The target was a bacterial laminin G domain-containing protein, possibly a single domain of it, and the binder was a 75-residue minibinder.

Target sequence: MLTVDGRQWKEGQSSAGLAEKARALYGERYAEFLDRVQAYAYFPYAVFKDVQDFRNGEIIARFEGLSGRIDQGAGILFNLKPNGDYLTIRANCLENNLVLWKFEKGKRSSVKWVRNTPTATRQWHELKVRIAGTKVEGYLDGKLYLEHTLPEPVSGRIGLWSKADSHMYFADFAATSAD

Starting binder sequence: SVKDIFYQQIDFLDLLSKTDKSAKRRAGAKAMKEEMEILLGNVLDPSEPDGPNISPEEEREMKAEFAEIKKEILQ

Co-folded model of the target and the binder:
């Protein structure tokens, strides 16, 4: 069982640098405050070590939202490039939506929103991403909710994704290549 | 709103970048301001212009805490 806790994931570039600068220059109190502020823009992720270039196939993960006031988000990250750009399709227990996010040069932009995707907190759910060239599909609990065609075929690393103060359990991560 | 809290940090760091007596601290504040501006952009989405939800109680607590922090830093 994998646990993603936004408070414990500190491998992101910006948050460690900002809080560290604040601590060094202006003290611990401001550093701790800025950690709270930037949690709203914090997107921790874990990259699957054994897959370097996933292009076509399916990626599945189960997740359970335990807590998180700002968000309870769980995503499958894919198309992760060496420069850090990536895509994620994520479910959200607080918002009940399934969204495809694009991260380019550290900047997040929404590609597709699908609302009214029931995602009860403290209940296990299954998230599946299917990839066929430029076509991506997002399934939640076996139901296809999200379809989108990208400008370029998918290629890159894959993993798990979360947001802000989400405390999520992940299990049964599996990727099956169709190449 | 969460947007307001981010702008409060940006405005304060801008002030420090221009008025702190130490050149090292001024440069640091400028770098922190620029990082905060990037984070603000990542919080904002056209479909959610004020950013993610924050409870009125948490917003008040954060603003009060920041007011105290500003007093300590500026003294």
């Amino acid at each position: 069982m994998l646990t993603v806790d936004g408070r414990q994931w500190k491998e992101g570039q910006s948050s460690a640098g900002l809080a560290e600068k604040a601590r060094a220059l202006y003290g611990e109190r401001y550093a701790e405050f800025l950690d709270r502020v930037q949690a709203y823009a914090y997107f921790p992720y874990a990259v699957f070590k054994d897959v370097q270039d996933f292009r076509n196939g399916e990626i599945i993960a189960r997740f359970e939202g335990l807590s998180g006031r700002i968000d309870q988000g769980a995503g499958i990250l894919f198309n992760l490039k060496p420069n850090g750009d990536y895509l994620t399709i994520r479910a959200n227990c607080l918002e009940n939506n399934l969204v495809l996010w694009k991260f380019e040069k550290g900047k997040r932009s929404s590609v597709k929103w699908v609302r009214n995707t029931p995602t009860a907190t403290r209940q296990w759910h299954e998230l599946k991403v299917r990839i066929a060239g430029t076509k991506v599909e997002g399934y939640l609990d076996g139901k296809l909710y999200l379809e989108h065609t990208l400008p370029e075929p998918v290629s890159g690393r894959i993993g798990l994704w979360s947001k802000a103060d989400s405390h999520m359990y992940f299990a049964d991560f599996a990727a099956t290549s169709a190449d | 709103s969460v947007k307001d809290i981010f702008y409060q940090q940006i405005d304060f760091l801008d002030l420090l970048s221009k008025t702190d007596k130490s050149a090292k601290r001024r440069a640091g504040a400028k770098a922190m301001k620029e990082e905060m501006e990037i984070l603000l952009g990542n919080v904002l989405d056209p479909s959610e212009p004020d950013g993610p939800n924050i409870s009125p109680e948490e917003e008040r607590e954060m603003k009060a805490e920041f007011a105290e922090i500003k007093k300590e830093i500026l003294q």

The site had a largely hydrophobic helical face, including target L18, Y26, Y30, F33, V37 and Y40, which met the binder's three helices. Beside it, strands bearing target W101 and R108 lay near the loop after binder helix 2. All structures and changes in binding were computed, and none was checked by experiment. A script chose each substitution and applied it to the baseline, the best design up to that point.

## Round 1: P52→D

Binder P52, in the loop between helices 2 and 3, rested against target Y40. Replacing it with aspartate was predicted to be harmless, and the baseline stood. D52 had no lasting target contact. Binder E48 reached target W113 while binder D45 left target W101, so the loop may simply have traded comparable contacts.

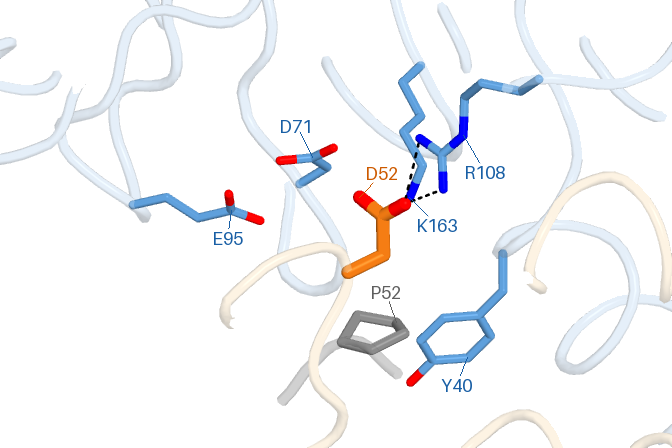
P52→D with target Y40, D71, E95, R108 and K163; in the close-ups the old side chain is gray, the new one orange and target residues blue. Throughout, dashed lines are the polar contacts of just the one model drawn; the discussion ignores those that don't recur across predictions.

## Round 2: M32→L

In helix 2, binder M32 lay against target L18, K21 and A22. The calculation neither favored nor disfavored leucine, and it was not kept. L32 held L18 and A22 but lost K21, suggesting that a shorter hydrophobic side chain covered this patch adequately.

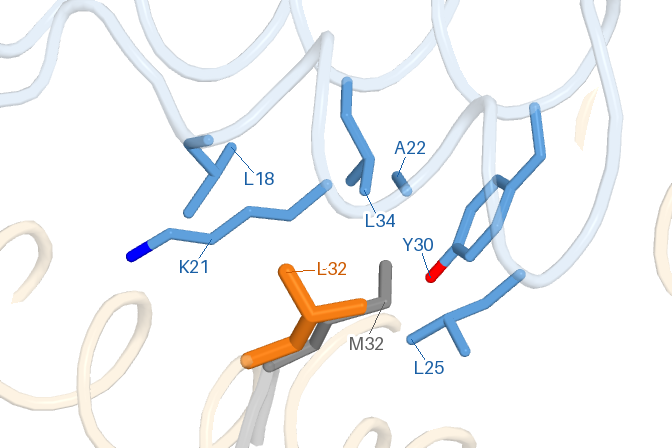
M32→L with target L18, K21, A22, L25, Y30 and L34.

## Round 3: E35→Q

Binder E35, also in helix 2, touched target L18 and formed a salt bridge with target K21. Glutamine left predicted binding about the same, so E35 stayed. Q35 retained L18 and hydrogen-bonded to K21, a neutral interaction that apparently served as well as the charged one.

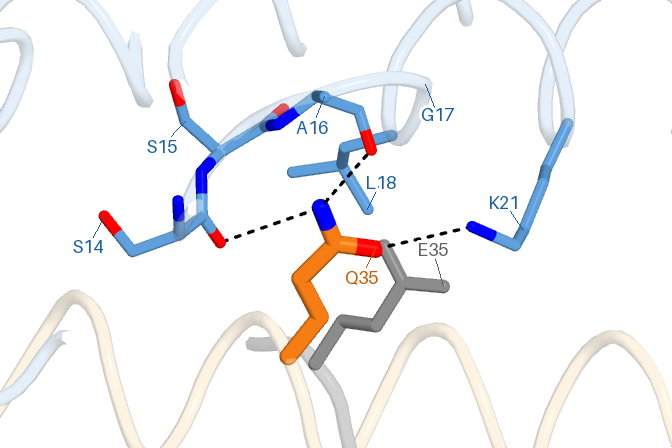
E35→Q with target S14 through L18, and K21.

## Round 4: E35→F

The same glutamate, with its contacts to target L18 and K21, next became phenylalanine. This was predicted to be harmless, without improving the baseline. F35 touched only L18. The polar link to K21 therefore seemed dispensable, perhaps because exposed salt bridges compete with water.

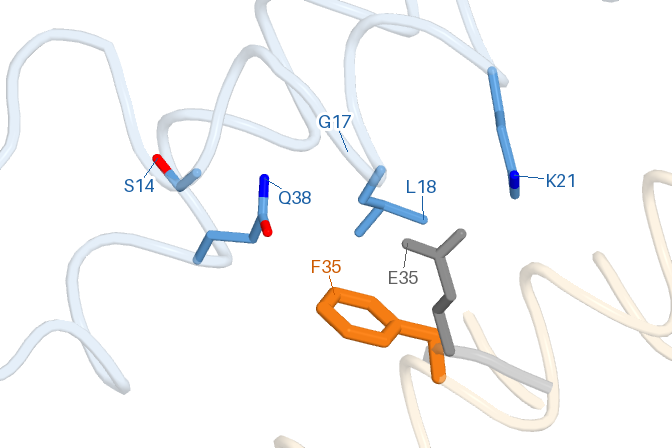
E35→F with target S14, G17, L18, K21 and Q38.

## Round 5: Q9→N

Binder Q9, in helix 1, hydrogen-bonded to target Y30 and leaned on target F33 and L34. Shortening it to asparagine had little predicted effect and was not adopted. N9 kept the hydrogen bond but lost F33 and L34, and binder F12 came away from Y30. Those nonpolar contacts probably contributed little.

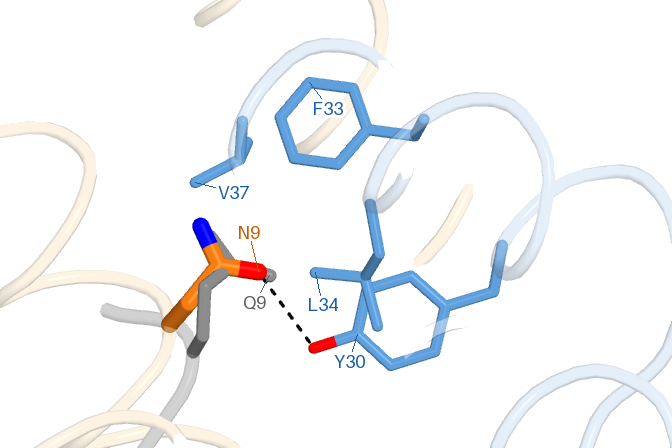
Q9→N with target Y30, F33, L34 and V37.

## Round 6: E58→N

In helix 3, binder E58 made a hydrogen bond to target Y40 and a salt bridge to target R69. The calculation was indifferent to asparagine, leaving the baseline unchanged. N58 gave up R69 and hydrogen-bonded to target R36 and Y40, which may have compensated for the lost charge pair.

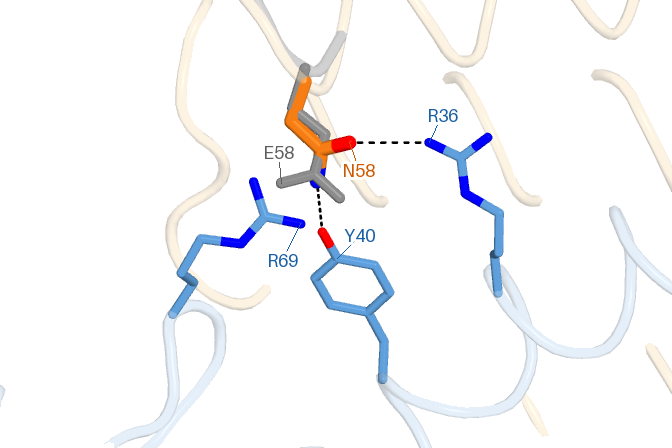
E58→N with target R36, Y40 and R69.

## Round 7: P52→A

The binder's loop proline, against target Y40, was changed to alanine. Predicted binding hardly moved, and the substitution was dropped. A52 still touched Y40, and binder E48 gained a salt bridge to target K163. Proline's rigid ring did not appear necessary.

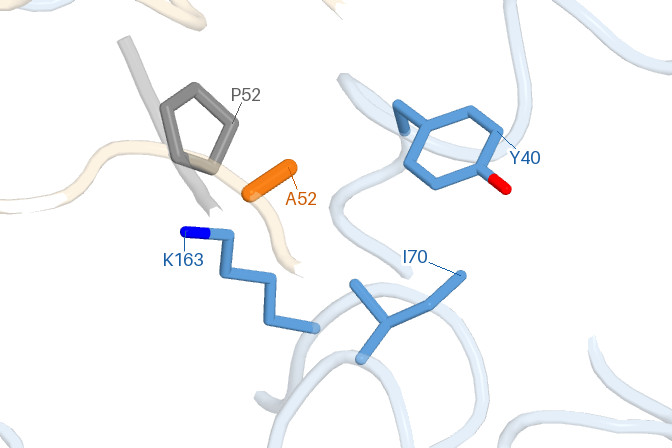
P52→A with target Y40, I70 and K163.

## Round 8: E58→D

Binder E58, the partner of target Y40 and R69, was shortened to aspartate. This was predicted to be harmless but no better, so E58 remained. D58 kept the R69 salt bridge and lost the Y40 hydrogen bond. Taken with round 6, this suggested that neither interaction was individually essential.

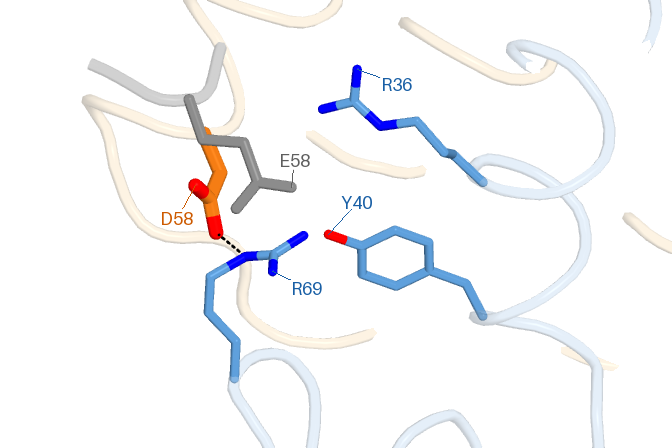
E58→D with target R36, Y40 and R69.

## Round 9: P52→W

Bulky tryptophan replaced binder P52, which had touched target Y40. It was neither favored nor disfavored by the calculation, and the baseline held. W52 found no steady partner on the target, so its large ring apparently added no useful buried surface.

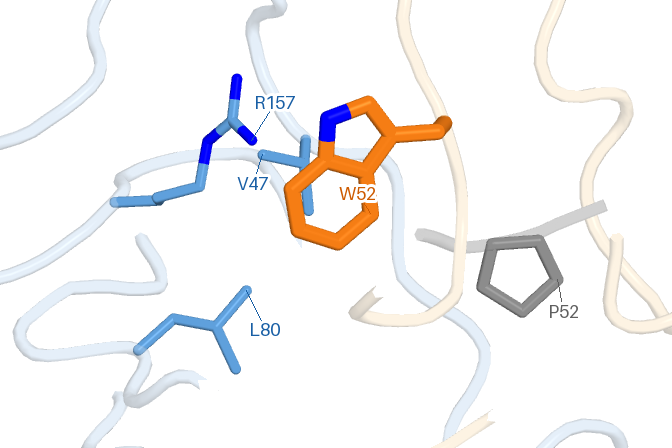
P52→W with target V47, L80 and R157, the old binder laid onto the new pose.

## Round 10: L44→K

Binder L44, in the loop after helix 2, had no persistent target contact. Lysine there was predicted to boost binding, and this design became the baseline.

K44 lay along target W101 and R108 and hydrogen-bonded to the R108 backbone. Binder P49 also settled against target V99, W101 and W113, while binder V43 left target Y40 and A41. Lysine's long hydrocarbon stem suits an aromatic surface, and the backbone bond may have helped seat the loop on the strands. Together these gains seemed to outweigh placing a positive charge near R108.

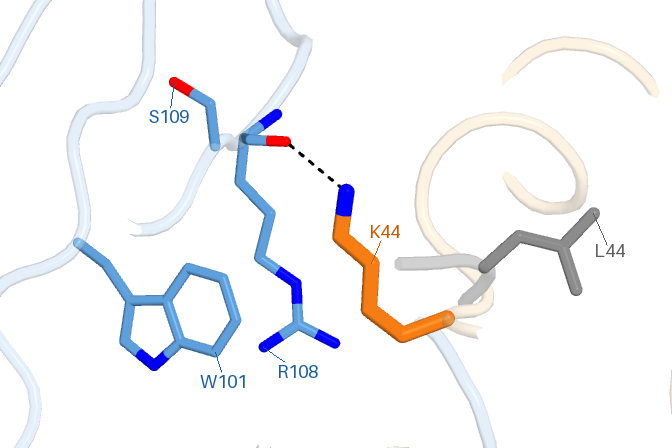
L44→K with target W101, R108 and S109.

## Round 11: E58→M

With K44 in place, methionine replaced binder E58 and its polar links to target Y40 and R69. The substitution was disfavored by the calculation and discarded.

M58 only grazed target R36 and Y40. The binder shifted, and its N42 lost contact with target F43 and hydrogen bonds to the G106 and R108 backbone. Asparagine and aspartate had each kept some polar link here, albeit on the earlier baseline. Methionine kept none, which may have loosened the binder's placement.

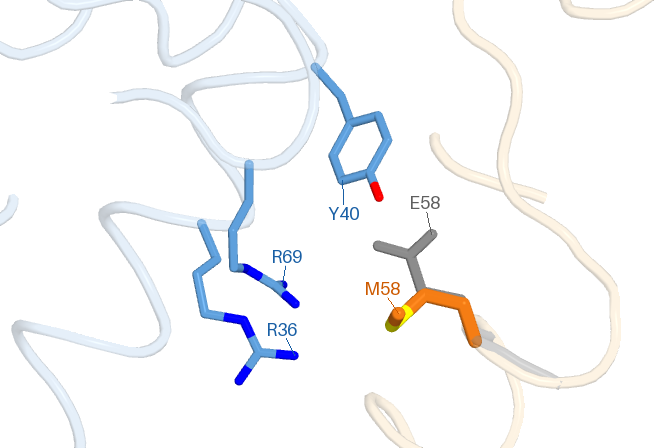
E58→M with target R36, Y40 and R69, the old binder laid onto the new pose.

## Round 12: Q9→D

Aspartate was tried at binder Q9, which contacted target Y30, F33 and L34. The change was predicted to be harmless, though it did not displace the baseline. Like asparagine, D9 preserved only the Y30 hydrogen bond. A short polar group seemed sufficient, whether charged or neutral.

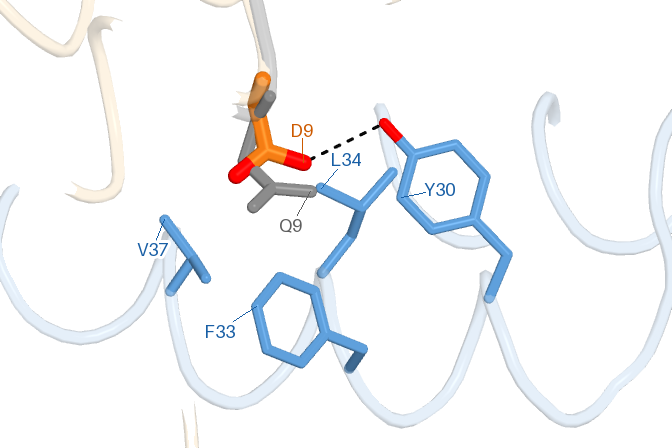
Q9→D with target Y30, F33, L34 and V37.

## Round 13: P52→D

Binder P52, still against target Y40, was again changed to aspartate, now alongside K44. The substitution was predicted to be helpful and was carried forward in a new baseline.

D52 again had no steady target contact, but binder N53 gained a hydrogen bond to the backbone of target I70. The benefit was probably indirect: replacing proline may have let the loop adjust once K44 had reseated it. The contrast with round 1 suggested that a substitution's value can depend on the rest of its loop.

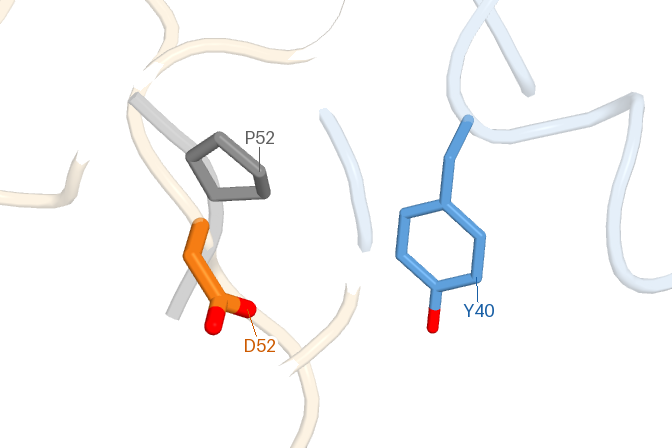
P52→D with target Y40.

## Round 14: M62→D

Binder M62, in helix 3, nestled against target F33, R36 and V37. Aspartate was predicted to diminish binding sharply, and M62 was retained. D62 still touched F33 and formed a salt bridge with R36, but both it and binder M36 lost target V37. The new charge pair probably could not repay the lost hydrophobic cover and the cost of stripping water from a carboxylate.

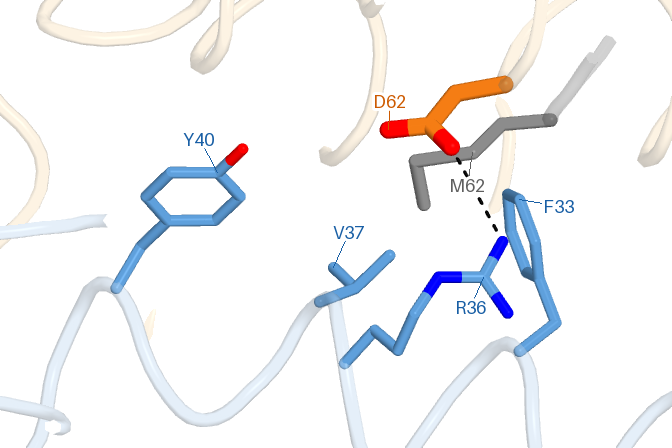
M62→D with target F33, R36, V37 and Y40.

## Round 15: I5→M

In helix 1, binder I5 sat against target V37. The calculation disfavored methionine, so the baseline was unchanged. M5 merely brushed target F33 and V37. Binder Q9 picked up V37, but binder M36 lost it. Compact, branched isoleucine likely fitted better than a flexible chain, so hydrophobicity alone did not seem enough.

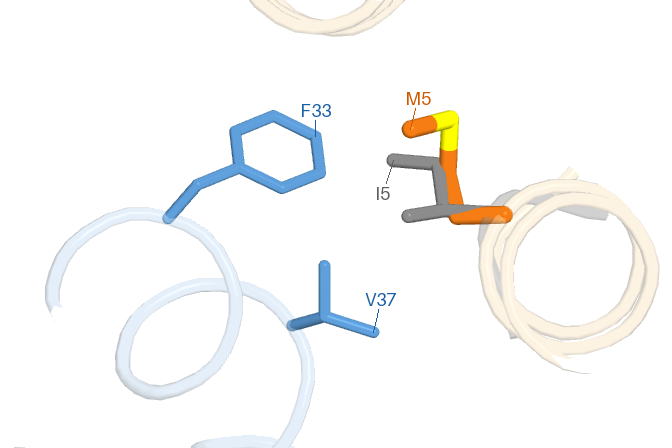
I5→M with target F33 and V37.

## Round 16: P49→E

Binder P49, in the loop, rested on target V99, W101 and W113. Glutamate was predicted to be very harmful and was rejected.

E49 kept W113 and made a salt bridge to target R115, but left V99 and W101. Binder K44 also lost its hydrogen bond to the target R108 backbone. Proline probably both covered the aromatic patch and shaped the loop, roles that a flexible, charged side chain filled poorly.

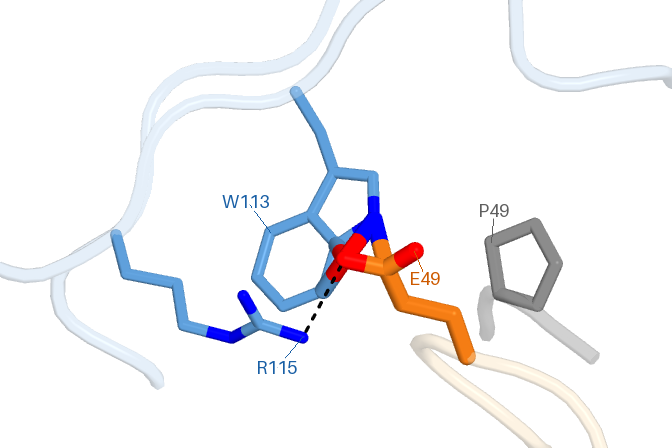
P49→E with target W113 and R115, the old binder laid onto the new pose.

## The final design

The best design was that of round 13, carrying L44→K and P52→D. It was strongly favored over the start by the calculation, and its interface was modelled with confidence.

Final binder sequence: SVKDIFYQQIDFLDLLSKTDKSAKRRAGAKAMKEEMEILLGNVKDPSEPDGDNISPEEEREMKAEFAEIKKEILQ

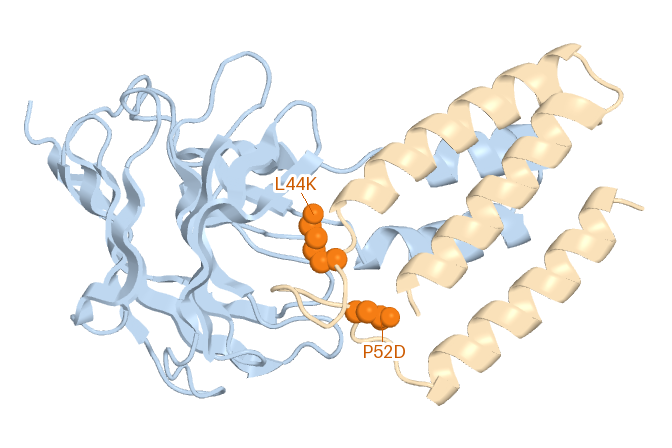
The final complex, with the target pale blue, the binder pale orange and the side chains that differ from the start as orange spheres.

## What the target wanted

On the helical face, the predictions favored well-fitted hydrophobic side chains around target F33 and V37, with methionine at binder position 62 and isoleucine at 5. Binder F6, F66, I69 and I73 also covered this face, though they were never varied. Position 58 seemed to need a polar side chain able to reach target R36, Y40 or R69. Positions 9, 32 and 35 were more forgiving, accepting shorter polar residues, leucine, and glutamine or phenylalanine, respectively.

On the strands, the predictions favored a loop seated against target V99, W101, R108 and W113, with lysine at binder position 44 and proline at 49. Aspartate at 52 helped only once K44 was present. Binder N42 and N53 hydrogen-bonded to the target backbone, and binder D50 paired with target R90 and R108, although their contributions were not tested.

The predictions argued against methionine at 5 or 58, and most strongly against acidic residues at 49 or 62, where hydrophobic contact was exchanged for a salt bridge.